The target is a bacterial protein containing the C-terminal domain of the flagellar motor switch protein FliG.

Target sequence: MEGENRKIKVSLTEDQPVDEGVRGSLQNFIAGLAVPERVELAAKGNKEVRQILSRDQNKIVARAVMNSPRLSEADVVSYAASALTNEEVLRIIAENREYMNNHHLLWLVISNPRSPVSAAMRFLLRLNVNELNLISHNRSISALVRREAKRLAIRRR

Starting binder sequence: SDDKQLTASEFRKAIKKIEEESAKVFNEFFSGSGGDEELPDEEMKEKIKKMEEFKALFKLKDKAQQGLKSGEAPKSLRKELRKRFLN

Predicted structure:
Amino acid sequence: MEGENRKIKVSLTEDQPVDEGVRGSLQNFIAGLAVPERVELAAKGNKEVRQILSRDQNKIVARAVMNSPRLSEADVVSYAASALTNEEVLRIIAENREYMNNHHLLWLVISNPRSPVSAAMRFLLRLNVNELNLISHNRSISALVRREAKRLAIRRR
Amino acid sequence: SDDKQLTASEFRKAIKKIEEESAKVFNEFFSGSGGDEELPDEEMKEKIKKMEEFKALFKLKDKAQQGLKSGEAPKSLRKELRKRFLN
């Protein structure tokens, strides 16, 4: 019991997997934690743990991922590209000026079906005509965003 | 055969290779799109195709990540991952 608990704890914090036999138990272990424990794990956990928690249904847990001191820009790009990412995480990315200065993140946020429509609509103004035309053809996102992208593309010629 | 579930190592290997491929497709997709001049229709069609390829790769990555976390994946996903990324 203590040996298995230690293996699980190390697997949650180490950057490399410790034991292949714990993968299903990591997901189950995290699912069994209360909100405060998942919040703490969001701050201290490894990349796999943060990926799991970025999709947590509880927005306080998902938000805590974005406050992790271990968070990298590569992690943020992965969250913005995934349709499974919690809307609160996407909102935080969209509200961060430094992240949104990265044009690839800007594009990914606009393109993500889980992004708040209001954020996607605001950021269309930062796209060039070719990017706007591309957004207008992206059928995985809101028709409202697609139509606005087309309207803006026409205005910009 | 494809009836066996993938190991955690196999899922991680597939995910890494999908990440590498999606990065390549994403970079190609963004190449040459930075001007104010509208692209010709044929170039725009090619860009749309690359956008759809990137989206498909990232959906595949998400499914592989779910398989890694749960320890199992549907047969069709196992076949695709083995064929494209594991040999």

All structures and shifts in binding described here are computed, not measured.

The first step makes M44S in the binder's second helix, and in silico the variant's affinity falls far below that of the starting design. The methionine lies against target residues N130, N133 and L134, whereas the serine variant cannot be placed reliably on the target. Serine is probably too short and polar to cover this patch, and the starting design remains the current lead.

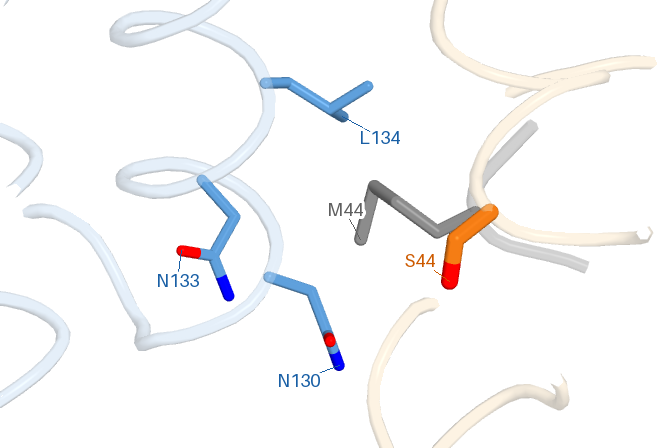
M44S is overlaid on the earlier design's pose, with the old side chain in gray, the new one in orange and target residues N130, N133 and L134 in blue. Each close-up shows one of several predicted models, with close polar atoms joined by dashes; the discussion ignores those that don't recur across predictions.

With K61S, further along that helix, the binder is predicted to bind much less readily. The lysine donates a hydrogen bond to target S78, and its replacement leaves the binding mode uncertain. Serine can also form hydrogen bonds, but presumably lacks the reach to make this one.

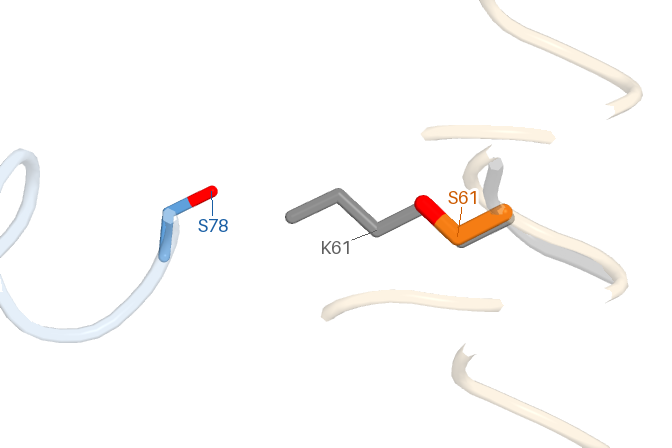
K61S is shown on the earlier design's pose beside target S78.

Modelling places F26Q, in the first helix, far below the current lead. The phenylalanine nestles among target H104, W107 and L108, and no dependable complex emerges with glutamine. A flexible amide seems a poor substitute for a ring on this aromatic and aliphatic surface.

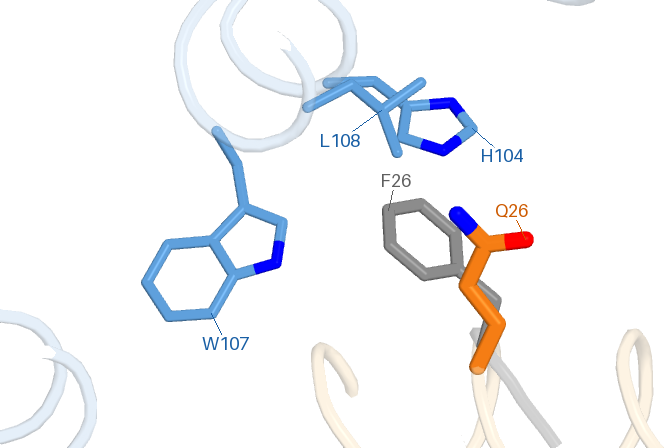
F26Q appears with target H104, W107 and L108.

The computed affinity of L39N, a change in the loop between these helices, declines sharply. The leucine meets target N130 through both a backbone hydrogen bond and close packing, while the variant has no well-defined bound position. Asparagine retains the same backbone groups, which suggests that the leucine side chain helps hold the loop in place.

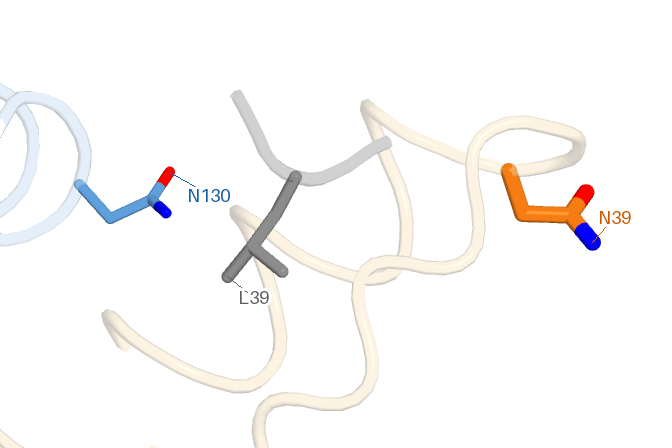
L39N is superimposed on the earlier design's pose next to target N130.

Carrying F58A in its second helix, the binder is expected to bind much more readily. The phenylalanine presses against target A81 and S82, whereas alanine only grazes A81. Elsewhere, binder A8 gains a backbone hydrogen bond to target E20, and binder F30 shifts from target H104 to H103. Binder F26 and F29 lose their respective contacts with target L108 and L134. The ring may be too bulky for its site, so that removing it lets the binder settle differently. The F58A variant becomes the current lead.

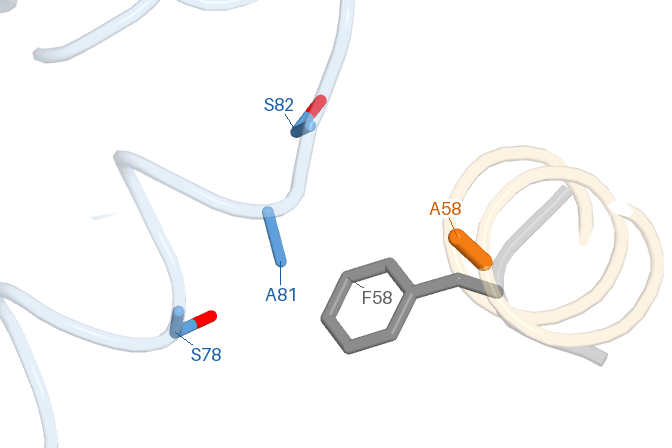
F58A is drawn with target S78, A81 and S82.

The prediction for K47Y, also in the second helix, puts it far below the new lead. Both lysine and tyrosine merely brush target L134, and the only contact lost is a distant one between binder A8 and target R23. The contacts do not explain so large a decline.

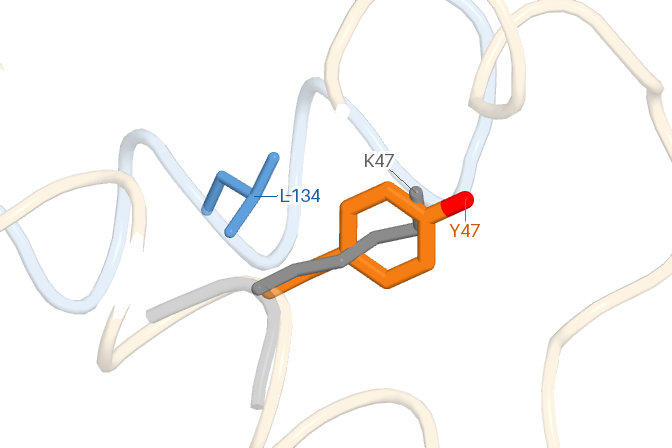
K47Y is shown alongside target L134.

In silico, F29D in the first helix lowers affinity steeply. The phenylalanine rests on target W107, but aspartate finds no lasting partner. Neighbouring binder F30 trades target H103 for L134, and among other shifts, binder A8 and R12 lose their packing against target R23 and P17. The likely cost lies in exchanging an aromatic contact for a charge that prefers water.

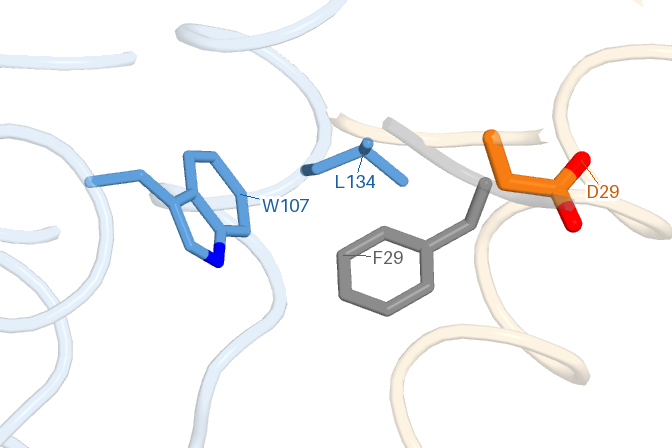
F29D appears with target W107 and L134.

With M51Y in the second helix, the binder is predicted to engage the target far less readily. Methionine fits among target W107, L134, H137 and N138. Tyrosine keeps only W107 of these and adds a hydrogen bond to target S111. Binder F26, F29 and F30 regain some earlier contacts, although F30 loses target H103 and E131, and binder M44 loses target N133. A pliable side chain apparently fills this site better than a rigid ring, even one that brings a hydrogen bond.

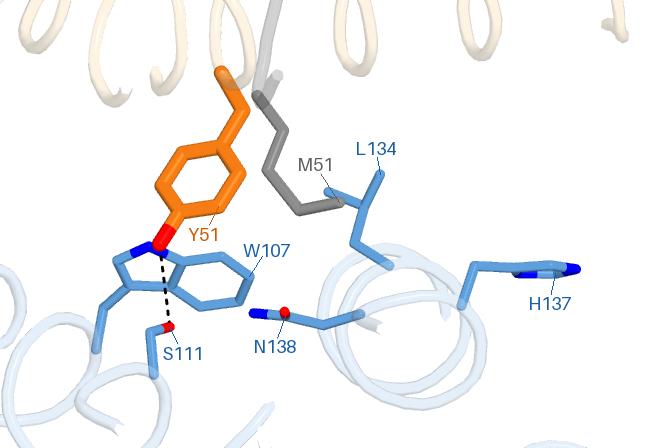
M51Y is drawn among target W107, S111, L134, H137 and N138.

Modelling ranks F26N, a return to the first helix, far below the current lead. Here the phenylalanine contacts target H104 and W107, and the asparagine variant yields no trustworthy bound structure. Together with F26Q, this suggests that a polar amide of either length cannot replace the broad nonpolar face of the ring.

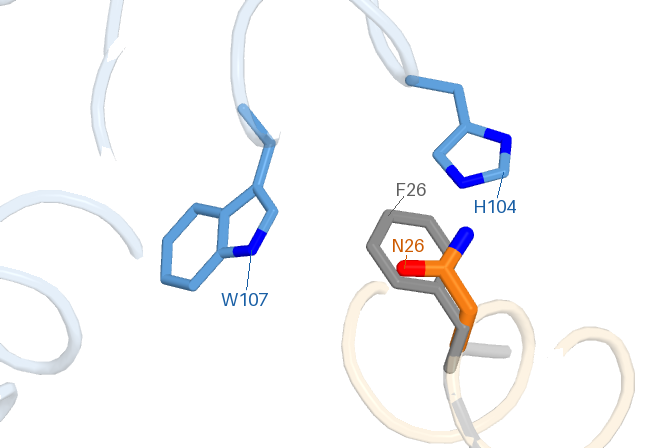
F26N is overlaid on the earlier design's pose with target H104 and W107.

The loop change D36F brings a large drop in computed affinity. The aspartate only skims target N128 and V129, yet with phenylalanine the binder's placement becomes uncertain. These faint contacts do not account for the result, although a bulky ring might crowd the target or alter the loop's shape.

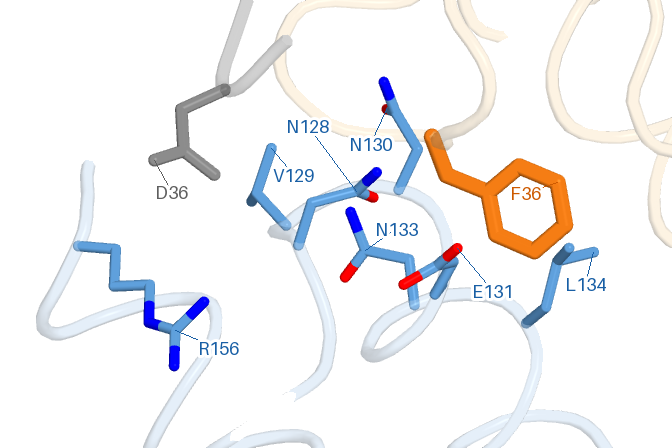
D36F is shown on the earlier design's pose near target residues including N128, V129, N130 and E131.

Bearing D62N in the second helix, the binder is expected to bind much less readily. The aspartate forms a salt bridge with target R55, hydrogen bonds to target S82 and lies against target L84. Asparagine gives no reliable complex despite being nearly the same size, which points to the negative charge as the important feature.

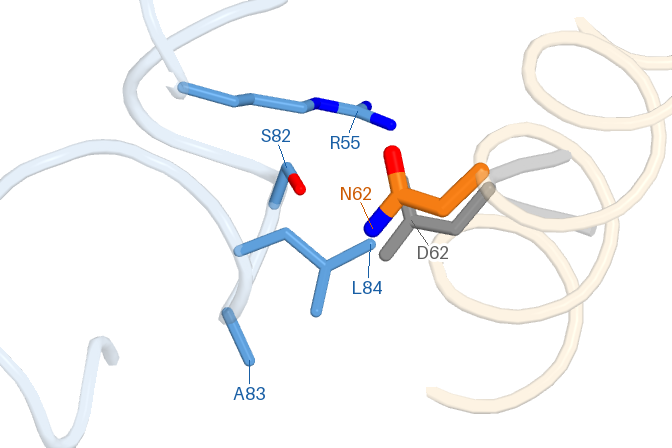
D62N is superimposed on the earlier design's pose with target R55, S82, A83 and L84.

The prediction places R12W, in the first helix, below the current lead. Arginine contacts target P17 and forms a salt bridge with target E48. Tryptophan touches both residues but cannot pair with the charge, and binder A8 loses its hydrogen bond to target E20. Binder K16 also comes close to the similarly charged target K47. These costs seem to outweigh new contacts from binder F29 to target L134 and from binder S33 to target N128.

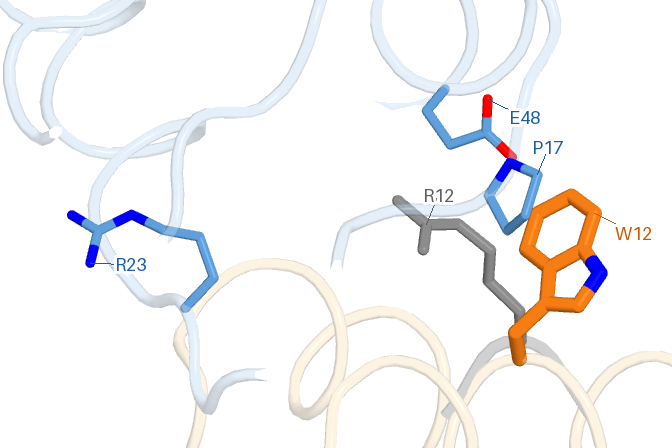
R12W appears with target P17, R23 and E48.

In silico, K69F, near the end of the second helix, improves affinity over the current lead. The lysine lies against target Q27 and I52. Phenylalanine keeps both, extends to target E48 and Q51, and forms a hydrogen bond between its own backbone and that of Q27. Binder Q66 gains a hydrogen bond to target R55, and binder F29 and D62 add packing against target L134 and S82, respectively. Contacts from binder A8 to target R23 and from binder S70 to target Q27 are lost. The ring plausibly covers the isoleucine and the carbon portions of its polar neighbours more fully than lysine does. K69F joins F58A in the current lead.

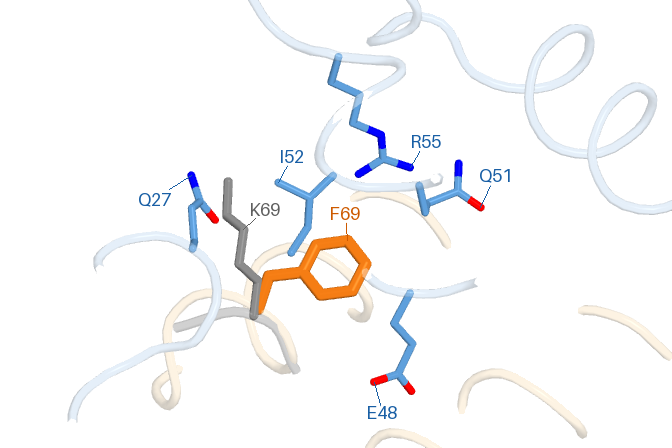
K69F is drawn with target Q27, E48, Q51, I52 and R55.

With E38Y in the loop between the helices, the binder is predicted to bind about as before. Glutamate makes a hydrogen bond to target N133 and a salt bridge with target R157, while tyrosine simply leans on R157. Contact between the ring and the arginine may offset the lost polar interactions, but the change is not kept.

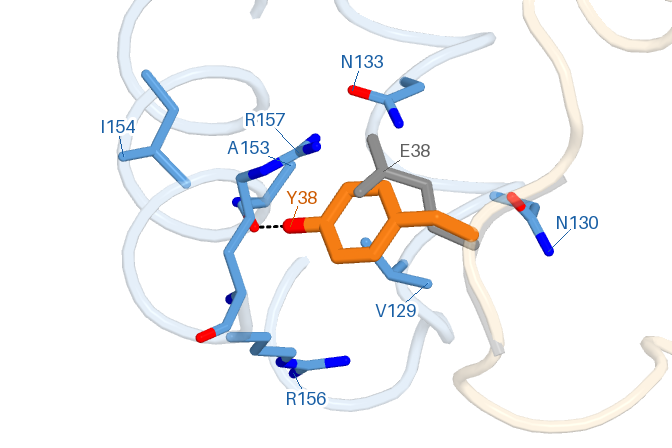
E38Y is shown near target residues including N130, N133 and R157.

Modelling puts G71S, in the loop after the second helix, level with the current lead. Glycine scarcely reaches target S25, whereas serine hydrogen bonds to the backbone of target G24, and binder F30 regains target H104. A bond at the rim may do little more than replace one to water, and the lead retains glycine.

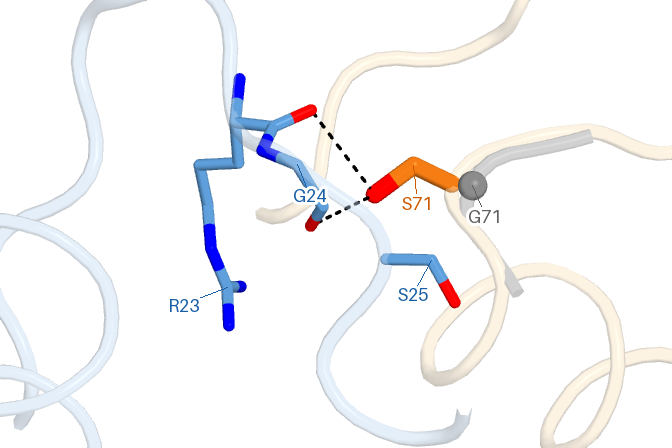
G71S appears beside target R23, G24 and S25.

The computed affinity of F54L, in the second helix, is on par with the current lead. Phenylalanine touches target L108, while leucine has no persistent target contact, and binder K47 settles against target L134. The ring's contribution appears small or readily compensated, and the lead is unchanged.

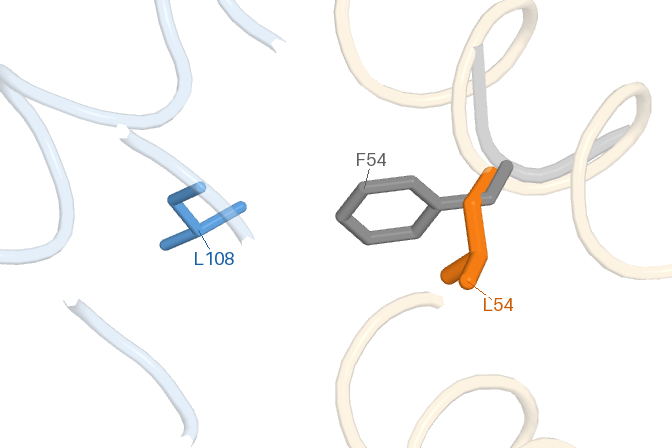
F54L is drawn with target L108.

Given the loop change E38Q, the binder is expected to bind much as it did. Glutamine gives up the hydrogen bond to target N133 and the salt bridge with target R157, retaining only glancing contacts, and binder Q65 loses its hydrogen bond to target Q51. Since neither tyrosine nor glutamine makes a clear difference, the glutamate's interactions probably add little net benefit. This change is not carried forward.

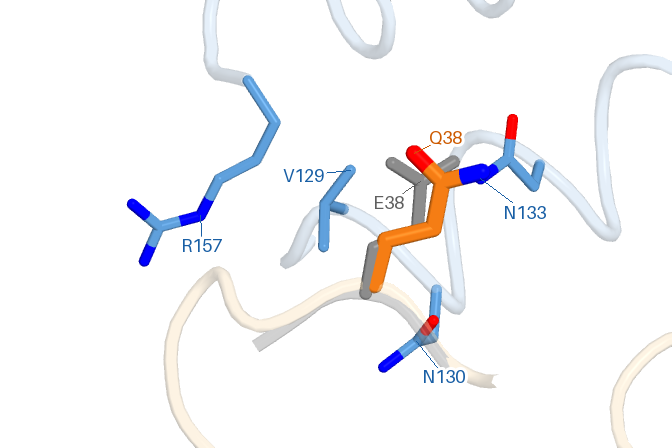
E38Q is shown with target V129, N130, N133 and R157.

The best design overall is F58A/K69F, which is predicted to bind far better than the starting design and has a confidently modelled interface.

Final binder sequence: SDDKQLTASEFRKAIKKIEEESAKVFNEFFSGSGGDEELPDEEMKEKIKKMEEFKALAKLKDKAQQGLFSGEAPKSLRKELRKRFLN

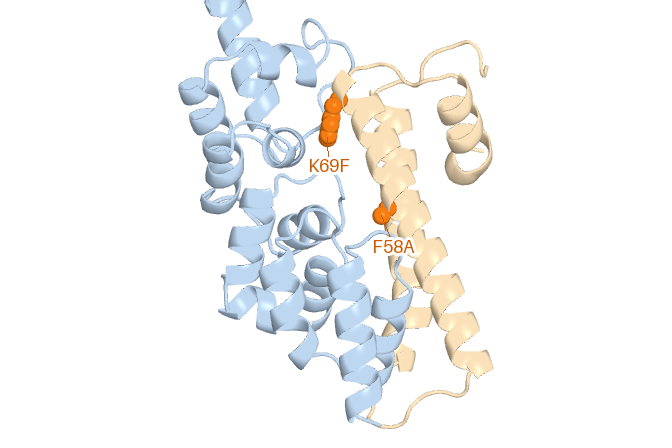
The whole final complex shows the target in pale blue and the binder in pale orange, with the side chains changed by F58A/K69F as orange spheres.

The predictions favor a binder that covers the target surface around W107 and L134 with nonpolar side chains. On the binder, this means aromatic rings at positions 26 and 29 and flexible methionines at 44 and 51, supported by a loop leucine at 39 against target N130. They also favor well-matched charged residues, with binder D62 paired to target R55, binder K61 reaching target S78 and, less critically, binder R12 paired to target E48. Binder position 58 does better with a small side chain opposite target A81, and position 69 with an aromatic ring beside target I52, while binder positions 38, 54 and 71 tolerate the changes tried. In the binder, the predictions argue against polar replacements at 26, 29, 39 and 44, against shortening K61 or neutralizing D62, and against bulky rings at 12, 36, 47, 51 and 58.